# Substitutions in a minibinder against an archaeal SprT-like protein

The surface covered by the binder comprised a pair of target strands joined by a short turn, a neighbouring loop and helix bearing basic side chains, and a hydrophobic patch where strands met a helix. The target was the SprT-like domain-containing protein of Candidatus Bathyarchaeota archaeon, and the binder was an 82-residue minibinder. All structures and binding outcomes described here came from computation rather than measurement.

Target sequence: MRLENKTSIPISLEDLLDREYWIVERNALIRSKVKVYLDRLTGWKIAIRWKNGKRPFSGFCNPSKKLIAISVNPKNTYPLTCRFTVGAKKDPDGYKYDFETVTFNDAKDLVRFIFLHEFSHLLDYCRGLKMSFKQCKANRFAFANFK

Starting binder sequence: QRLDMSNLELARFLRANGALYAIPQPDGTTLVKFNPEAPSLNDPEVRIAYDQFRAAYDRAEPDGESSAILDRVFDLDDEFDQ

Structure prediction before any mutation:
């Protein structure tokens, strides 16, 4: 896996990748470690770039292109507080959503969190699992592995 | 009767017509609910969209496709593409 950083954010591939990650089940009481072997990530690229607009960031994982892309708004002010859904339960006529909040002290912390979210999708792909419609799972993974 | 629309397009259409809505809760959670009494449901296209998306909701796992779609439609978390 290689890093293409088109920003001034001081981040390296070592800042993004670990050898082991926690997988957190929906109830948060069950955790499993997953080992990551770098040779399984051959040909993958992490692209970090600036973005325009009002939103502070975006990210995606595309297995067909072997690409994780992370975009950061250069107008962001830090500390930056974001909240993300970490669970959904059916209610009689809809859904009830649970949230967790995180505060990023700088753009490096933001990029590290976005990477963990997208890397959860990459890990699902490598395991032969469905990647789509798993935002809460990816957010739980990011929270469990973010410092 | 069925519309040629994805589940994401159906959910956006239903939100725009008041047939889906979000309610922040005192405990910090958020409910996203169907409105079966929405006046817009008198329009046959809105009714068809409602029934079509409701069927997808009825079949879905609790933390599956329709919950992820509604999360995105109502901007419940900061956006990730996908």
């Amino acid at each position: 896996m290689r890093l293409e950083n088109k920003t001034s954010i001081p981040i390296s591939l070592e800042d993004l990748l670990d050898r082991e990650y926690w997988i957190v089940e929906r109830n948060a009481l069950i955790r499993s470690k997953v080992k990551v072997y770098l040779d399984r990530l051959t040909g993958w690229k992490i692209a970090i770039r600036w973005k325009n607009g009002k939103r502070p960031f975006s990210g995606f994982c595309n297995p067909s292109k072997k690409l994780i892309a992370i975009s950061v708004n250069p107008k962001n002010t830090y500390p930056l507080t974001c909240r993300f859904t970490v669970g959904a339960k059916k209610d009689p006529d809809g859904y009830k959503y649970d949230f967790e909040t995180v505060t990023f002290n700088d753009a490096k912390d933001l990029v590290r969190f976005i990477f963990l979210h997208e890397f959860s999708h990459l890990l699902d792909y490598c395991r032969g699992l469905k990647m789509s419609f798993k935002q809460c799972k990816a957010n739980r993974f990011a929270f469990a592995n973010f410092k | 009767q069925r519309l040629d629309m994805s589940n994401l397009e159906l959910a956006r259409f239903l939100r725009a017509n008041g047939a889906l809505y979000a309610i922040p809760q005192p405990d910090g959670t958020t409910l996203v609910k169907f409105n079966p009494e929405a006046p817009s449901l008198n329009d046959p296209e809105v009714r068809i969209a409602y029934d079509q998306f409701r069927a997808a909701y009825d079949r879905a796992e609790p933390d599956g496709e329709s919950s992820a779609i509604l999360d995105r439609v109502f901007d419940l978390d900061d956006e990730f593409d996908q």

Each candidate was made from, and compared with, the best design up to that point, called the parent sequence.

## The target's strand pair and its surroundings

L76I was a probable impairment of binding, and a large one. Leu76, in the binder's C-terminal loop, had rested against target Thr85, Tyr97 and Phe99, whereas the candidate could not be placed reliably on the target. Isoleucine is similarly hydrophobic but branches closer to the backbone, which suggested that side-chain shape mattered here.

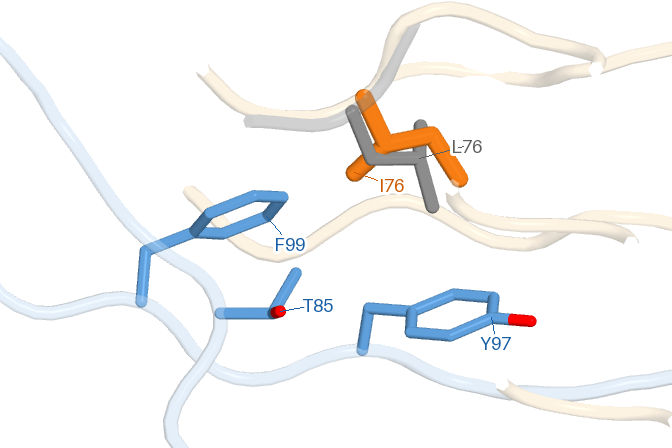
L76I beside target Thr85, Tyr97 and Phe99, with the old side chain in gray, the new one in orange and target residues in blue. Each close-up shows one of several predicted models, with close polar atoms joined by dashes; only those that persist from model to model count as bonds in the text.

The L70K candidate's predicted grip was far looser than that of the parent sequence. Leu70, in the binder's third helix, had lain against target Tyr95, and no dependable complex emerged with lysine. The likely cost was the introduction of a charge where a nonpolar side chain had covered an aromatic ring.

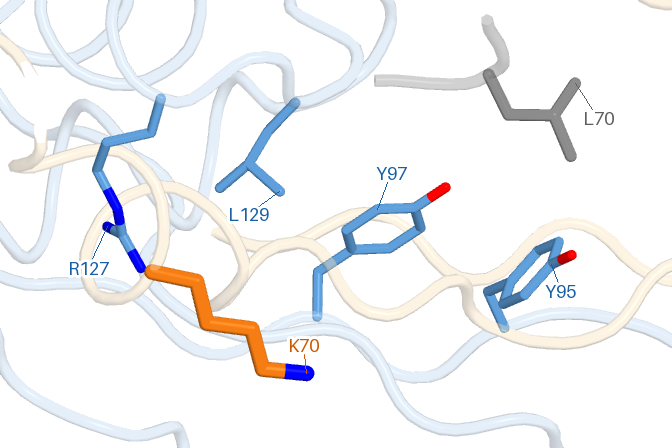
L70K, superimposed on the parent pose, with target Tyr95, Tyr97, Arg127 and Leu129.

In silico, the T29L candidate's affinity declined sharply. Thr29, in the binder's second strand, had contacted target Lys96, next to the backbone pairing of binder Thr30 with target Tyr97. The candidate's binding mode was uncertain. Threonine favors extended strands, so leucine may have unsettled that pairing.

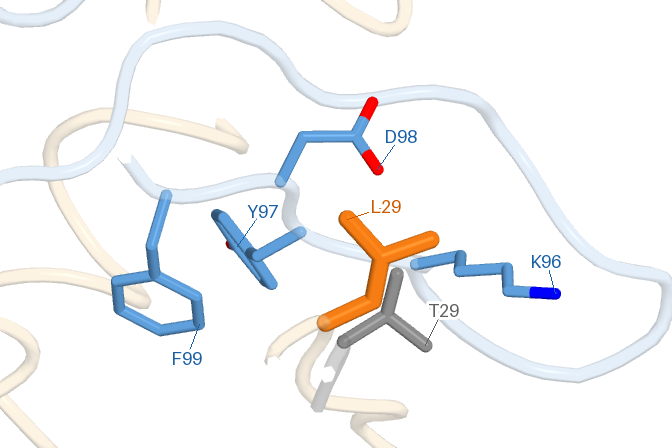
T29L, superimposed on the parent pose, with target Lys96, Tyr97, Asp98 and Phe99.

R59E was predicted to preserve affinity. At this position in the binder's second helix, arginine and glutamate both only grazed target Lys90, probably explaining why charge reversal mattered so little. The starting design remained the parent sequence.

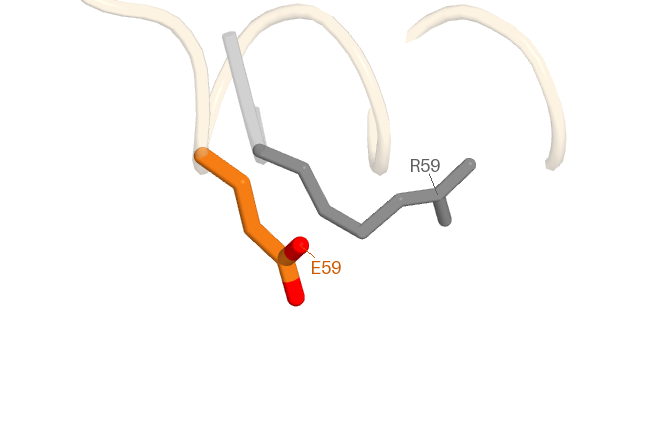
R59E, with no target residue near enough to be drawn.

## The hydrophobic patch and the binder's C-terminal loop

If tested, E79F would be expected to come out far ahead of the parent sequence. Binder Glu79 had formed a salt bridge with target Arg55. Phenylalanine instead settled among target Phe57, Gly59, Phe84, Ile114, His117 and Glu118, while the adjacent binder Phe80 gave up its contacts with Phe57 and Phe84. Farther away, binder Glu61 and Asp63 engaged target Lys134. A ring at position 79 apparently filled the patch better than one at position 80, outweighing the lost ion pair. E79F was carried forward.

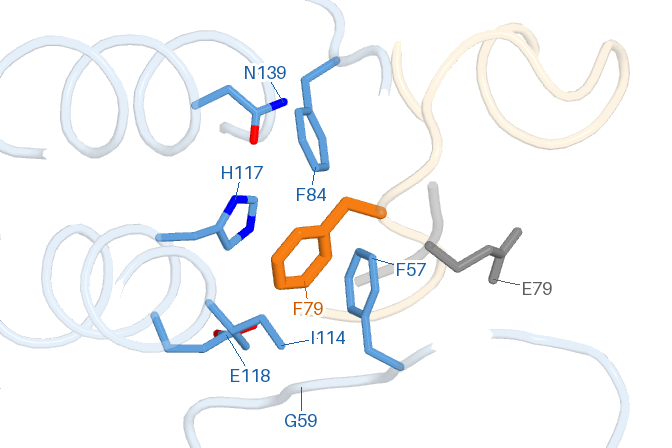
E79F with target Phe57, Gly59, Phe84, Ile114, His117 and Glu118.

D71H+L76E+F79Y amounted to a probable severe impairment. In the parent sequence, binder Asp71 had hydrogen-bonded to target Thr85, Leu76 had lain against target Tyr97 and Phe99, and Phe79 had occupied the hydrophobic patch. The candidate had no credible placement. Added polarity at two nonpolar sites was a plausible cause, although the substitutions could not be judged separately.

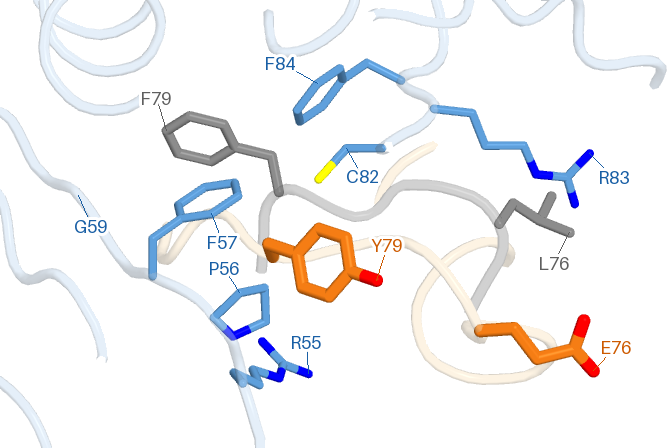
F79Y and L76E with target Arg55, Phe57, Cys82 and Phe84.

## The binder's central loop and second strand

The D63E candidate's modelled grip was tighter than before. Asp63, in the loop preceding the binder's third helix, had contacted target Lys134. Glutamate instead lay against target Arg26, Ala88 and Cys136, hydrogen-bonded to the Ala88 backbone and formed a salt bridge with Arg140. The extra methylene probably let the carboxylate reach better partners, even though binder Glu61 lost its salt bridge with target Lys134. D63E joined E79F in the parent sequence.

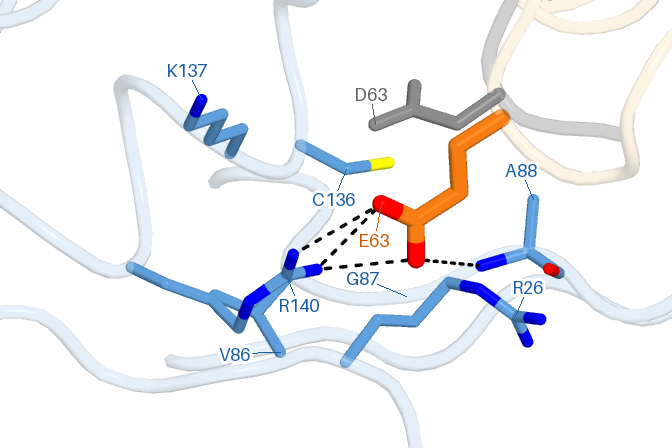
D63E with target Arg26, Ala88, Cys136 and Arg140.

The computed affinity of the L31P candidate fell steeply. Binder Leu31 had contacted target Lys96 from between Thr30 and Val32, whose backbones paired with the target strand. No reliable complex was obtained with proline, which lacks an amide hydrogen, restricts backbone geometry and probably distorted the binder's strand.

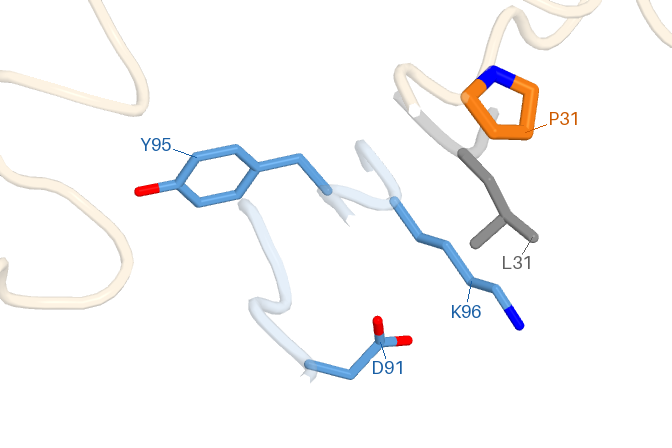
L31P with target Asp91, Tyr95 and Lys96.

## The binder's helices and adjoining loops

P62E+S67W+F79Y was predicted to reduce affinity greatly. Binder Pro62 had touched target Lys90, whereas glutamate found no lasting partner. Trp67 kept the serine's contacts with target Tyr97 and reached Cys136, but lost those with Tyr95. Tyr79 stayed against target Phe57 and Phe84 yet shifted from Ile114, His117 and Glu118 toward Pro56 and Cys82. Its hydroxyl may have suited the patch poorly, consistent with the earlier tyrosine-bearing candidate, but F79Y was not examined alone.

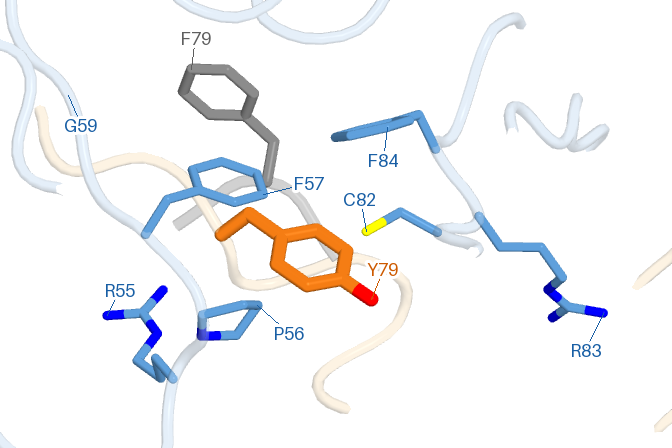
F79Y with target Pro56, Phe57, Cys82 and Phe84.

In a binding test, D58N would be expected to finish level with the parent sequence. Asp58, in the binder's second helix, had hydrogen-bonded through its backbone to target Lys90, which asparagine only brushed. Neither that bond nor the negative charge appeared essential, and the substitution was not kept.

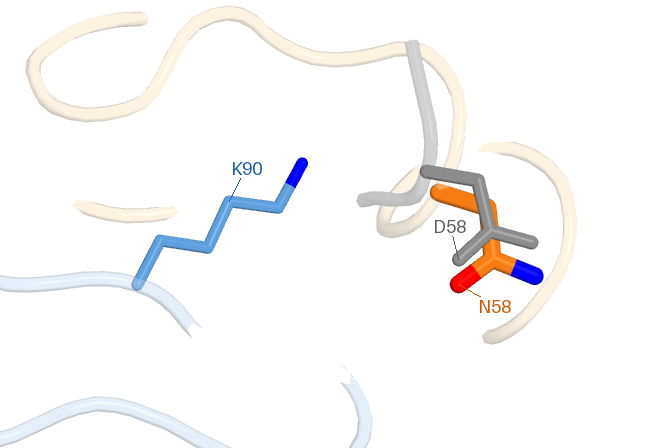
D58N with target Lys90.

For E65M+S66K+R72I, the prediction was a large impairment. Within the binder's third helix, Glu65 had rested on target Phe133, Ser66 had hydrogen-bonded to target Tyr95, and Arg72 had lacked a steady target partner. The candidate could not be positioned with confidence. A long lysine may have fitted poorly where serine had sat, but the other substitutions could also have contributed.

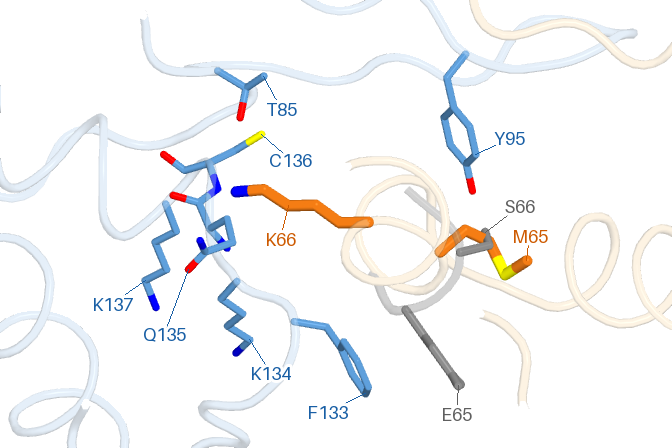
S66K and E65M, superimposed on the parent pose, with target Tyr95, Phe133, Lys134 and Lys137.

The D58Q candidate's predicted grip was neither tighter nor looser than before. Binder Gln58 retained the backbone hydrogen bond to target Lys90. Together with the asparagine result, this suggested that the side chain at this position contributed little. Aspartate was retained.

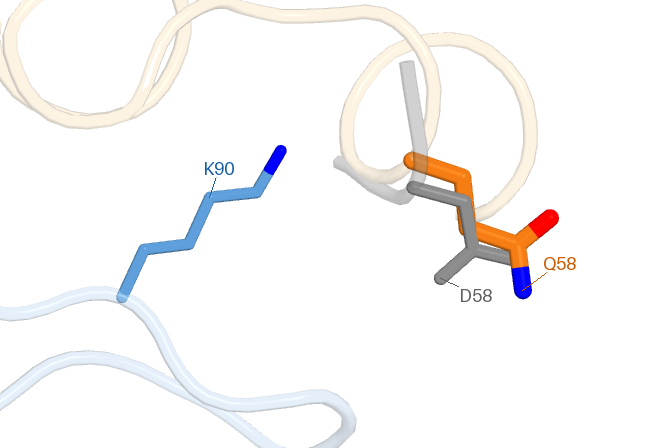
D58Q with target Lys90.

In silico, the S67A+A68D+D71I candidate's affinity improved over the parent sequence. All three positions lay in the binder's third helix. Ala67 kept the backbone hydrogen bonds to target Tyr95 and Tyr97. Asp68 maintained the contact with target Phe133 and added hydrogen bonds to the backbone of Lys134 and Gln135. Ile71 gave up a hydrogen bond to target Thr85 but still lay against Thr85 and Tyr97, and also reached Gln135. Nearby, binder Asp77 gained hydrogen bonds to target Gln135 and the Thr85 backbone. Polar anchoring and added nonpolar coverage may both have helped, though their shares were unresolved. All three substitutions were carried forward.

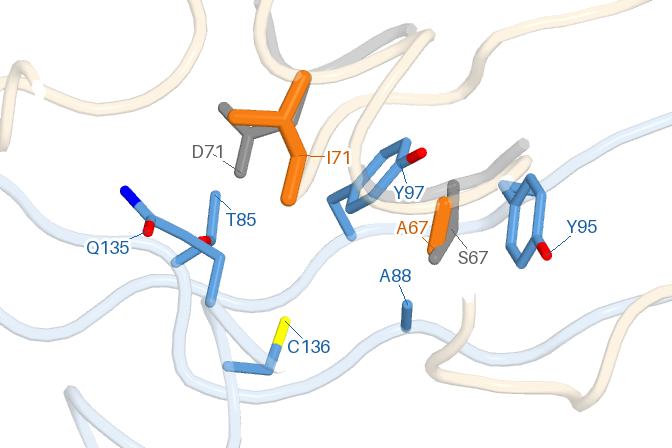
S67A and D71I with target Thr85, Tyr95, Tyr97 and Gln135.

E63F+D68E+L76F, compared with this new parent sequence, was predicted to reduce affinity substantially. Binder Phe63 touched target Ala88 and Cys136 but could not reproduce the glutamate's bonds to Arg140 and the Ala88 backbone. Glu68 hydrogen-bonded to the target backbone at Gln135 and Cys136 instead of Lys134 and Gln135, and Phe76 met target Tyr97 and Phe99 as leucine had. Loss of the charged anchor at position 63 was a plausible cause, but its effect was not isolated.

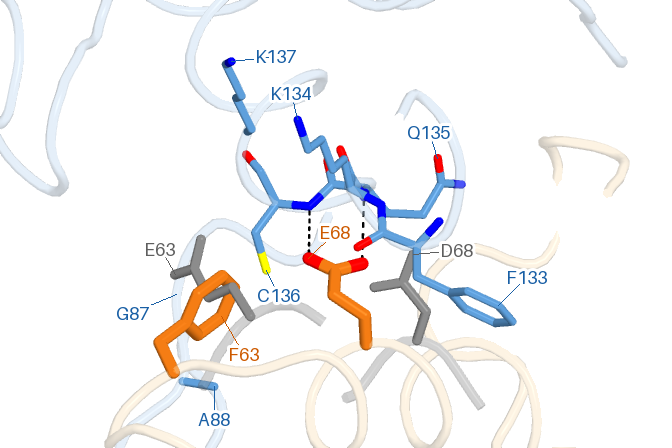
E63F and D68E with target Ala88, Phe133, Lys134, Gln135 and Cys136.

If assayed, D77E would be expected to match the parent sequence. In the binder's C-terminal loop, glutamate reproduced the aspartate's hydrogen bonds to target Thr85, Gln135 and Asn139, although some nearby packing was lost. The loop seemed able to accommodate either length of acidic side chain, and the parent sequence was unchanged.

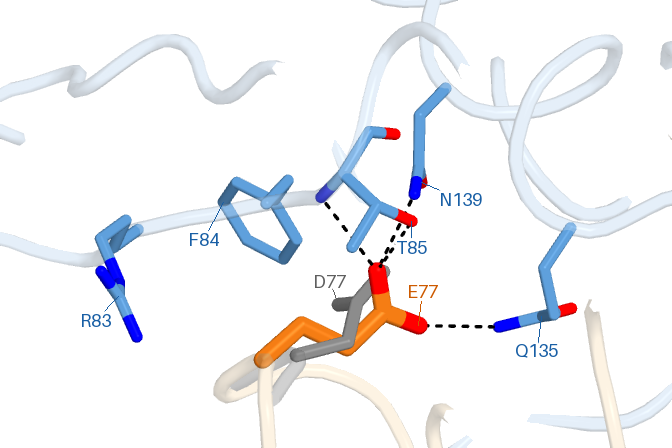
D77E with target Phe84, Thr85, Gln135 and Asn139.

## The turn between the target's strands

R54M was predicted to make no real difference to binding. Arg54, in the binder's second helix, had hydrogen-bonded to the backbone of target Pro92, which methionine scarcely reached. That peripheral bond was probably worth little, or was offset by new packing of binder Phe34 against target Asp93. The substitution was not adopted.

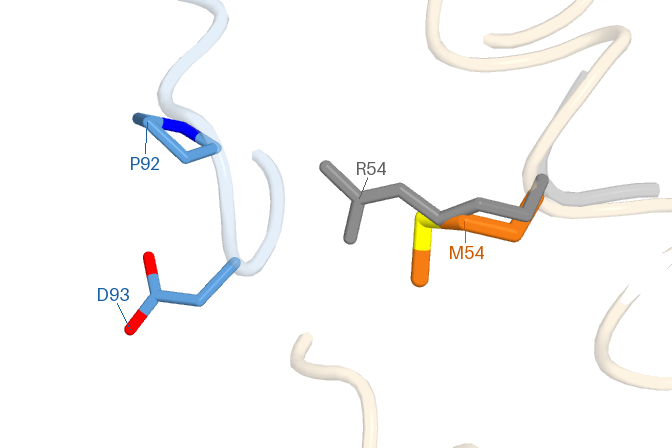
R54M with target Pro92 and Asp93.

The K33N candidate's modelled grip was about the same as before. Lys33, in the binder's second strand, had formed a salt bridge with target Asp93, whereas asparagine made only glancing contact with Asp93, Gly94 and Tyr95. Ion pairs exposed to water often contribute little, which may have been true here. Lysine was retained.

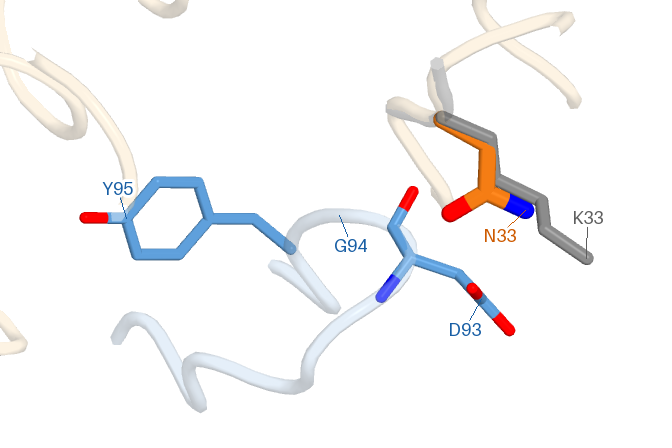
K33N with target Asp93, Gly94 and Tyr95.

## The interface as a whole

The best design overall carried D63E+S67A+A68D+D71I+E79F. Its predicted binding was far better than that of the starting design, and its interface was modelled with confidence.

Final binder sequence: QRLDMSNLELARFLRANGALYAIPQPDGTTLVKFNPEAPSLNDPEVRIAYDQFRAAYDRAEPEGESADILIRVFDLDDFFDQ

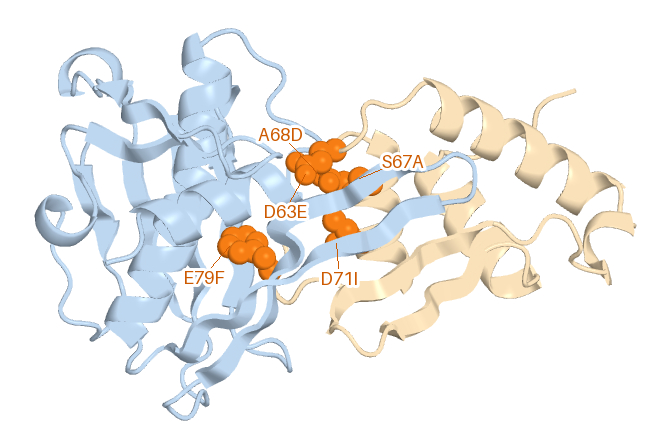
The final complex, with the target in pale blue, the binder in pale orange and side chains that differ from the start as orange spheres.

The predictions favored a binder that paired its second strand with the target backbone through Thr30, Val32 and Phe34, and covered target Tyr95, Tyr97 and Phe99 with side chains including Leu70 and Leu76. The clearest individual preferences were for phenylalanine at binder position 79, against the patch around target Phe57, Phe84 and Ile114, and for glutamate at position 63, within reach of target Arg140 and the Ala88 backbone. In the binder's third helix, a small residue at 67, aspartate at 68 and isoleucine at 71 were favored as a set. Binder position 77 accepted either acid, and positions 33, 54, 58 and 59 tolerated the substitutions tried without benefit.

The predictions disfavored leucine at 29 and proline at 31 in the binder's pairing strand, lysine at 70, and even the conservative change to isoleucine at 76. Tyrosine at 79, phenylalanine at 63 and lysine at 66 also appeared best avoided, though less certainly, because each was examined only alongside other substitutions.